Mutating a nanobody against transaldolase

Target, transaldolase: MQFTNQATIEIYADGADINDMREMAKLPEVTGFTTNPSLMKRAGVTNYLAFAKQVVAEFPSMPVSFEVFTQDPDQIKEEATILSSLGPNVYVKVPILSLDGQPNINLLRELSNQGIKLNVTAITTKEQVRWALDALNPEVPAIVSLFVGRVADTGVDPTSFVICSSAMSYRYPNVKLLWASTREVDNIRQAEQSGLDIITVPPTILQKWLSRRDMTPADVALDTVRGFEEDIQALGFSILDDVADPVK

Starting nanobody, numbered sequentially along the chain: QVQLQESGGGLVAAGGSLRLSCAASGNISSIHTMGWYRQAPGKERELVASIGIFGGTYYADSVKGRFTISRDNAKNTVYLAMASLKPEDTAVYYCAAAAVDKKRGRRRRPTENYYWGQGTQVTVSS

All structures and binding effects described here are predicted by computation rather than measured in a laboratory.

What does valine in place of Pro110, in the binder's CDR3, do to the starting design?

Prediction: The modelled interface improves. Proline only grazes the target's Lys176, whereas valine lies against target Pro173 and Asn174 and makes a backbone hydrogen bond with Pro173. Proline has no backbone NH to donate, which probably explains the gain. This candidate becomes the reference, the best design so far.

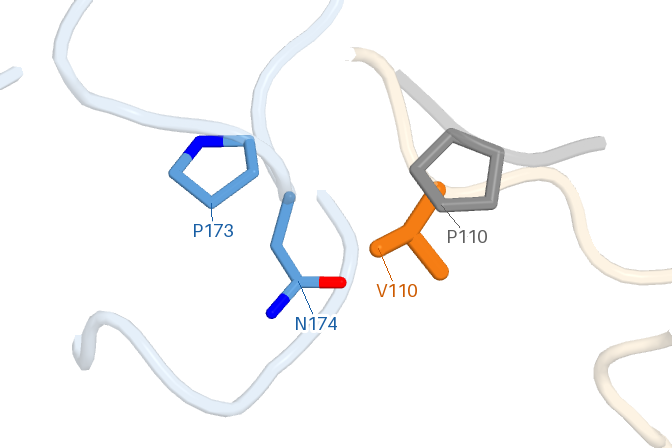
Valine in place of Pro110 beside target Pro173 and Asn174, with the old side chain gray, the new one orange and target residues blue. Only one of the repeated predictions is pictured each time, with dashes for its possible hydrogen bonds; the discussion ignores those that don't recur across predictions.

How does the reference take histidine in place of Tyr114, also in CDR3?

Prediction: The mutation is predicted to be very damaging. Tyrosine covers the target's Ser61, Met62, Pro63, Pro88 and Asn89, and with histidine no reliable binding arrangement emerges. The smaller, more polar ring probably suits these proline-bearing loops poorly. Tyr114 stays.

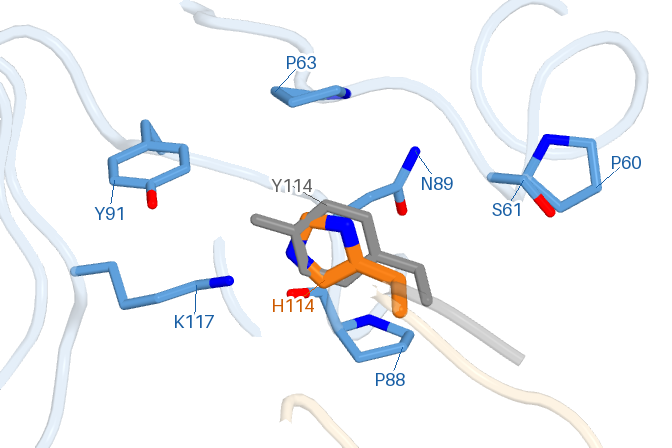
Histidine in place of Tyr114, with target residues including Ser61, Pro63, Pro88 and Asn89.

What follows from tyrosine in place of Phe54 in CDR2, together with leucine in place of Arg108 in CDR3?

Prediction: The modelled interaction gets much weaker. Phe54 rests on the target's Asn113, Gly115, Asn137 and Val140, while tyrosine meets Glu139 instead. Arg108 lies against target Tyr170 and hydrogen-bonds to its backbone, but leucine merely brushes Pro173. Either change could be responsible, and neither is kept.

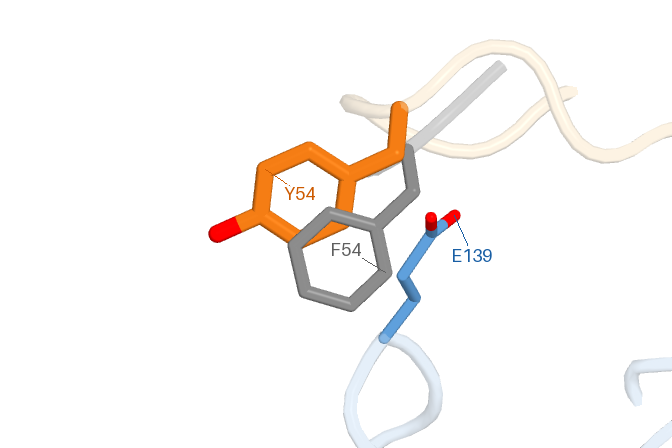
Tyrosine in place of Phe54, with target Glu139.

What is the effect of tyrosine in place of Arg107 in CDR3?

Prediction: The modelled interface deteriorates sharply, so arginine stays. Here the arginine only skims the target's Ala7 and Asp197, and tyrosine finds no lasting contact. The binder's Tyr37 and Arg109 also lose contacts. Losing a positive charge near Asp197 may matter, but such faint local contacts do not explain so large a drop.

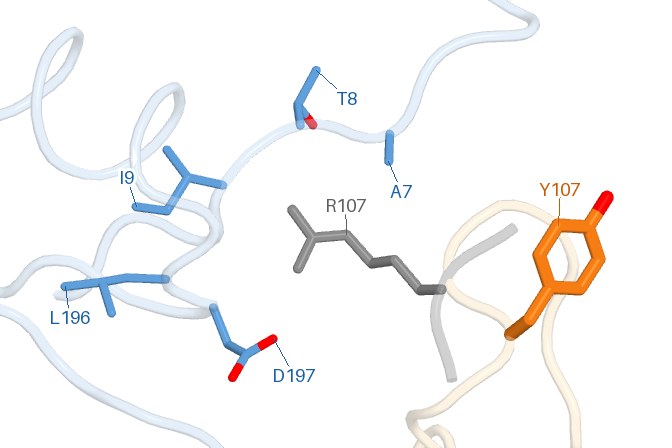
Tyrosine in place of Arg107, with target residues including Ala7 and Asp197.

And arginine in place of Glu112, further along CDR3?

Prediction: This is predicted to be severely harmful. Glutamate forms a salt bridge with the target's Lys117 and touches Pro141, whereas the candidate cannot be placed on the target with confidence. Reversing the charge probably turns attraction to the lysine into repulsion. Glu112 is retained.

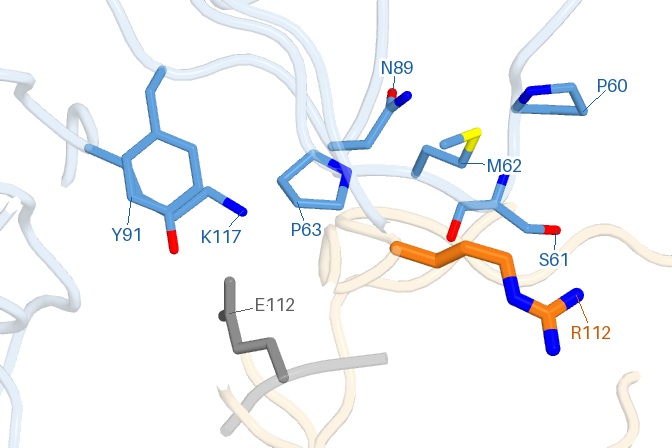
Arginine in place of Glu112, laid onto the earlier pose, with target residues including Tyr91 and Lys117.

Returning to binder position 110, what does tyrosine in place of Val110 do?

Prediction: The modelled interaction gets stronger. Tyrosine keeps the backbone bond to the target's Pro173, adds one to Lys176, and spreads across Pro141, Asn174, Val175 and Lys176. Its side chain also hydrogen-bonds to target Tyr91. A large ring with a polar tip seems to fit this site better than valine. Nearby, the binder's Arg109 loses hydrogen bonds while Arg106 gains some. This candidate is the new reference.

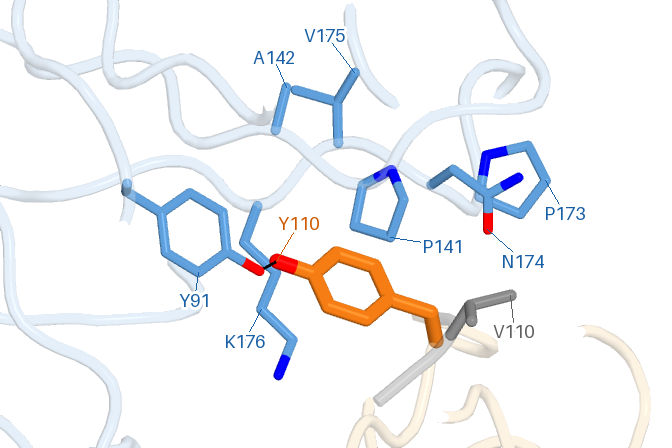
Tyrosine in place of Val110, with target residues including Tyr91, Pro141 and Pro173 to Lys176.

How does leucine in place of Phe54, in CDR2, compare with that reference?

Prediction: It is predicted to be harmful. Leucine still reaches the target's Asn113 and Val140 and picks up Glu139, but gives up Gln114, Gly115 and Asn137. A flat ring probably spans this helix end and the neighbouring loops better than a smaller, branched side chain. Phe54 remains.

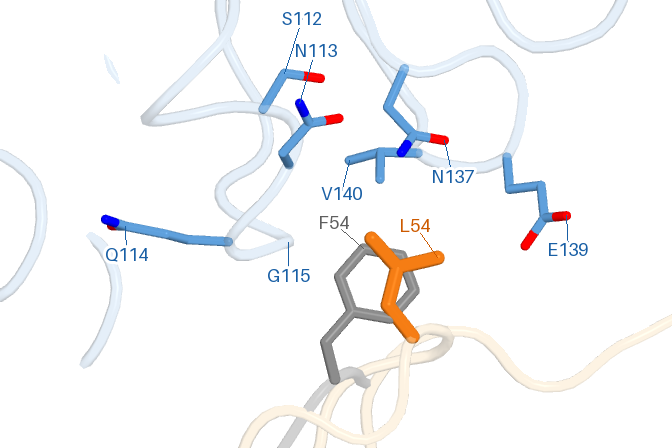
Leucine in place of Phe54, with target Ser112 to Gly115, Asn137, Glu139 and Val140.

What happens with arginine in place of Lys102 in CDR3?

Prediction: The modelled interface deteriorates greatly, and the mutation is dropped. Lysine has no persistent target contact, while arginine settles against the target's Pro173. The binder's Arg104 loses its own contact with that proline, and Phe54 and Tyr58 lose some packing. The arginines may compete, though the contacts do not clearly account for such a large effect from a change that preserves charge.

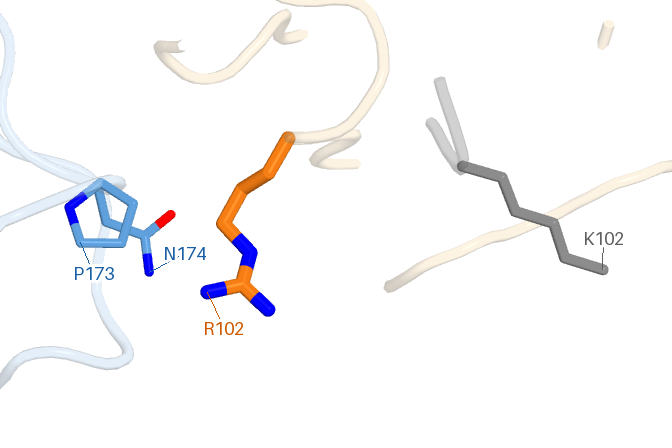
Arginine in place of Lys102, with target Pro173 and Asn174.

What about serine in place of Gly56 in CDR2?

Prediction: The modelled interaction gets weaker. Glycine makes no regular contact, and serine adds a hydrogen bond to the backbone of the target's Gln114. However, the binder's Arg104 comes off Pro173 and its Glu112 off Pro141. Glycine may permit a loop shape that serine strains, so an added hydrogen bond need not be a net gain. Gly56 is kept.

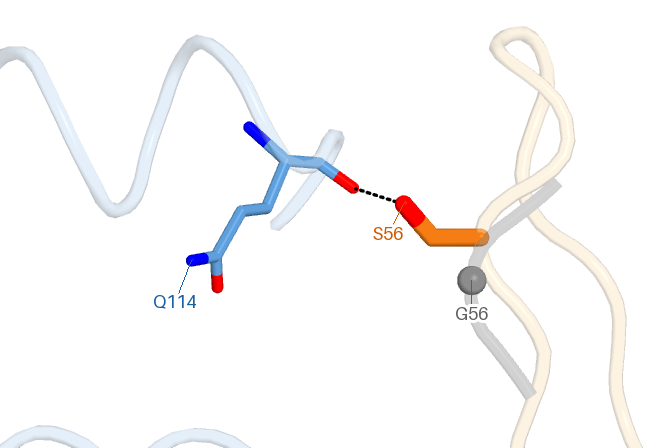
Serine in place of Gly56, with target Gln114.

How does the binder fare with asparagine in place of His32 in CDR1 and asparagine in place of Tyr58 in CDR2?

Prediction: The pair is predicted to be highly damaging and is discarded. His32 sits against the target's Pro141, and Tyr58 against Thr81, Ile82 and Ser85 on a target helix. Asn32 only grazes Glu139 and Pro141, and Asn58 hardly reaches Thr81. The binder shifts, and its Phe54 leaves target Asn113, Gln114 and Gly115. Lost ring packing is a plausible cause, but the mutations cannot be judged separately.

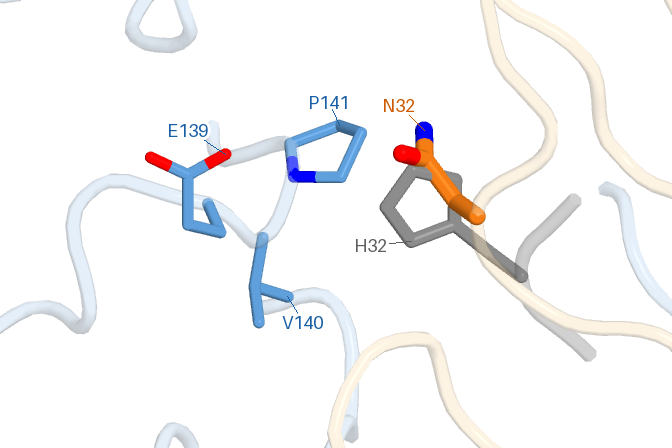
Asparagine in place of His32, with target Glu139, Val140 and Pro141.

What changes with phenylalanine in place of Tyr110 in CDR3?

Prediction: The modelled interface deteriorates. Phenylalanine preserves the ring's packing and the backbone bonds to the target's Pro173 and Lys176, but cannot hydrogen-bond to Tyr91. Some contacts elsewhere also change, but since the mutation removes only a hydroxyl, that bond probably contributes to tyrosine's advantage. Tyr110 stays.

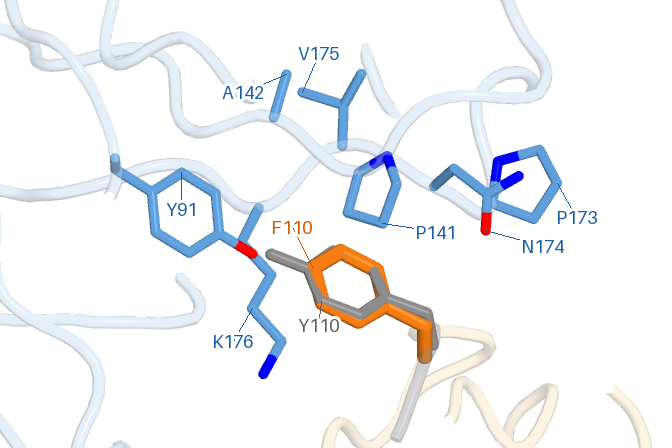
Phenylalanine in place of Tyr110, with target residues including Tyr91, Pro141 and Lys176.

How is glutamate in place of Ser50, in CDR2, received?

Prediction: It is predicted to be very harmful and is not adopted. Serine lightly touches the target's Ser85, and glutamate leaves the complex without a dependable arrangement. There may be too little room against this helix for a longer side chain, and burying an unpaired charge is generally costly.

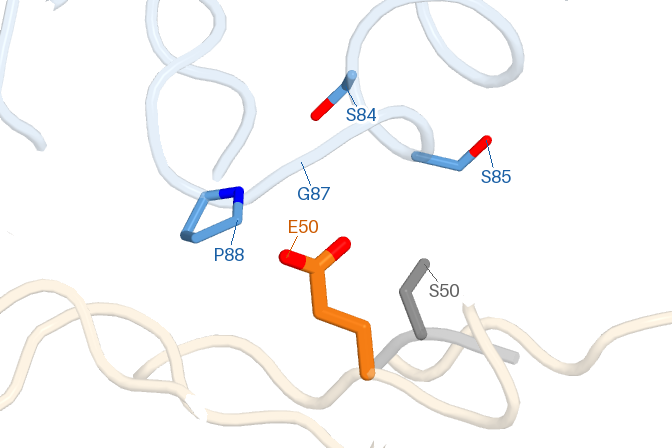
Glutamate in place of Ser50, with target Ser84, Ser85, Gly87 and Pro88.

What does leucine in place of Arg107 do to CDR3's interaction with the target?

Prediction: The modelled interaction gets far weaker. In the present reference, arginine forms a salt bridge with the target's Asp197 and hydrogen-bonds to Ser166 and the backbone of Gly195. Leucine can do neither and lies against Glu10 instead. The binder's Arg109 takes up a salt bridge with Asp197, apparently without making up the loss. Arg107 is retained.

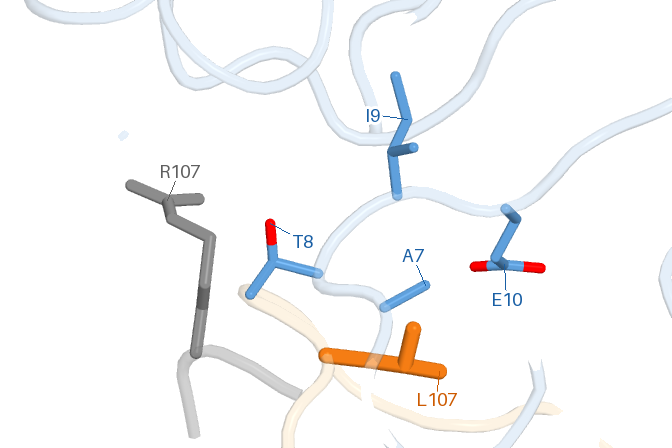
Leucine in place of Arg107, with target Ala7, Thr8, Ile9 and Glu10.

What results from glutamine in place of Phe54 in CDR2 plus tryptophan in place of Ala96 in CDR3?

Prediction: The combination is predicted to be severely damaging, and no trustworthy complex forms in the model. Glutamine removes the ring that covers the target's Asn113 to Gly115, Asn137 and Val140. Tryptophan may crowd target Pro88, which alanine already touches. Either could suffice, and the reference is unchanged.

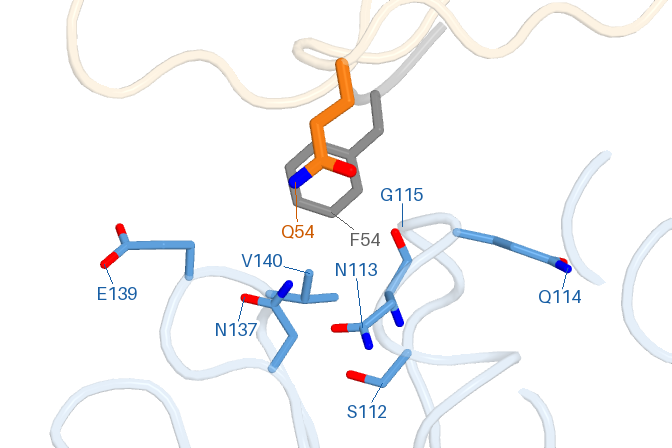
Glutamine in place of Phe54, with target residues including Asn113, Gly115, Asn137 and Val140.

What is the outcome of glycine in place of Tyr114 in CDR3?

Prediction: The modelled interface deteriorates drastically, with no convincing placement of the binder. Glycine has no side chain to cover the target's Ser61 to Pro63, Pro88 and Asn89. Together with the histidine result, this suggests that tyrosine's broad ring is an anchor, and it stays.

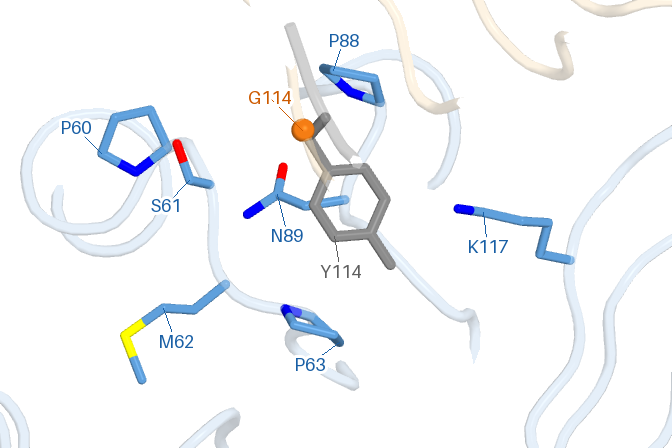
Glycine in place of Tyr114, with target residues including Ser61, Met62, Pro63 and Pro88.

What do asparagine in place of Arg106 and glycine in place of Arg107 do together in CDR3?

Prediction: They are predicted to be strongly harmful and are not kept. Arg106 hydrogen-bonds to the target's Thr8 and the backbones of Glu192 and Leu196, whereas asparagine only brushes Thr8. Glycine loses Arg107's links to Ser166, Gly195 and Asp197. Both replacements probably lack the reach and charge for this polar patch, although the share due to position 106 is unknown.

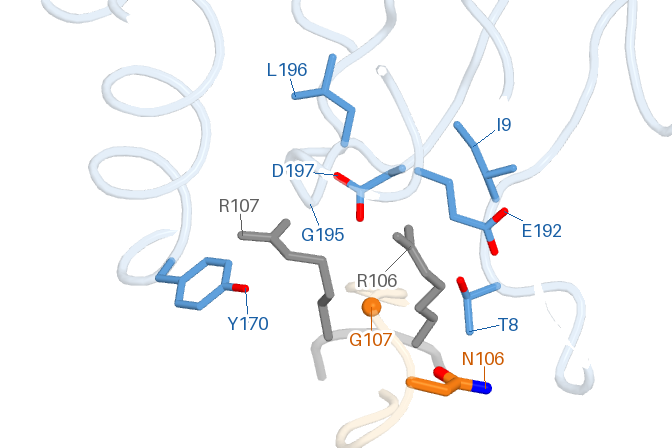
Asparagine in place of Arg106 and glycine in place of Arg107, with target residues including Thr8, Glu192 and Asp197.

How does the binder fare with asparagine in place of His32 in CDR1 and phenylalanine in place of Gly52 in CDR2?

Prediction: The pair is predicted to be advantageous. Position 32 moves from the target's Pro141 to Lys117. Gly52 has no steady contact, while phenylalanine nestles against target Thr81, Ser84, Gly115 and Ile116, and the binder's Ser50 gains a hydrogen bond to Ser85. The ring plausibly fills unused space, but neither mutation is tested alone, so the credit is shared. Both are carried forward.

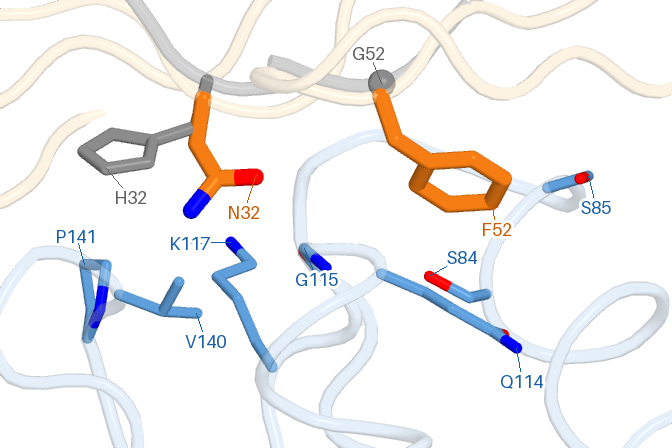
Phenylalanine in place of Gly52 and asparagine in place of His32, with target residues including Ser84, Gly115, Lys117 and Pro141.

This last candidate is the best overall. It carries Asn32, Phe52 and Tyr110, its interface is modelled with confidence, and its predicted interaction is much stronger than that of the starting design.

Final nanobody: QVQLQESGGGLVAAGGSLRLSCAASGNISSINTMGWYRQAPGKERELVASIFIFGGTYYADSVKGRFTISRDNAKNTVYLAMASLKPEDTAVYYCAAAAVDKKRGRRRRYTENYYWGQGTQVTVSS

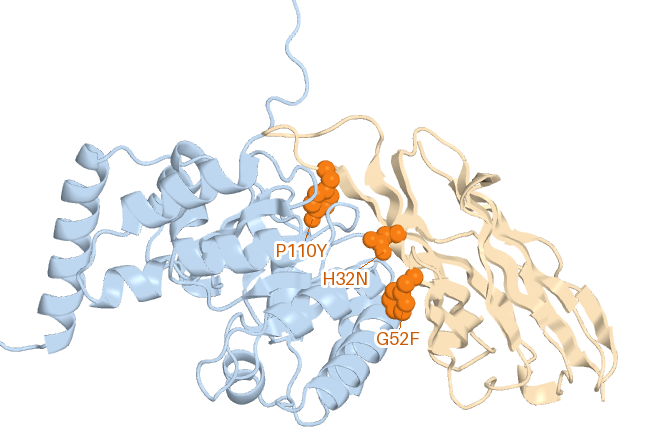
The final complex, with the target pale blue, the binder pale orange and side chains that differ from the start as orange spheres.

Against transaldolase, the predictions favor aromatic rings at several binder positions. Tyr114 covers the target loops around Pro63 and Pro88, and Phe54 spans the patch between Asn113 and Val140. Tyr110 combines backbone bonds and packing along target Pro173 to Lys176 with a hydroxyl that reaches Tyr91. Phe52 and Tyr58 lie along the target's Thr81 helix, though the evidence for each comes from paired mutations.

The predictions also favor matched charges: binder Glu112 opposite target Lys117, and binder Arg107 opposite target Asp197, with Arg106 and Arg109 hydrogen-bonding to nearby target backbone. Elsewhere in the binder they prefer small Ser50, Gly56 and Lys102 to the replacements tried. They argue against shrinking the rings at 54 and 114, reversing the charge at 112, removing it at 107, putting a long acidic side chain at 50, or leaving proline at 110.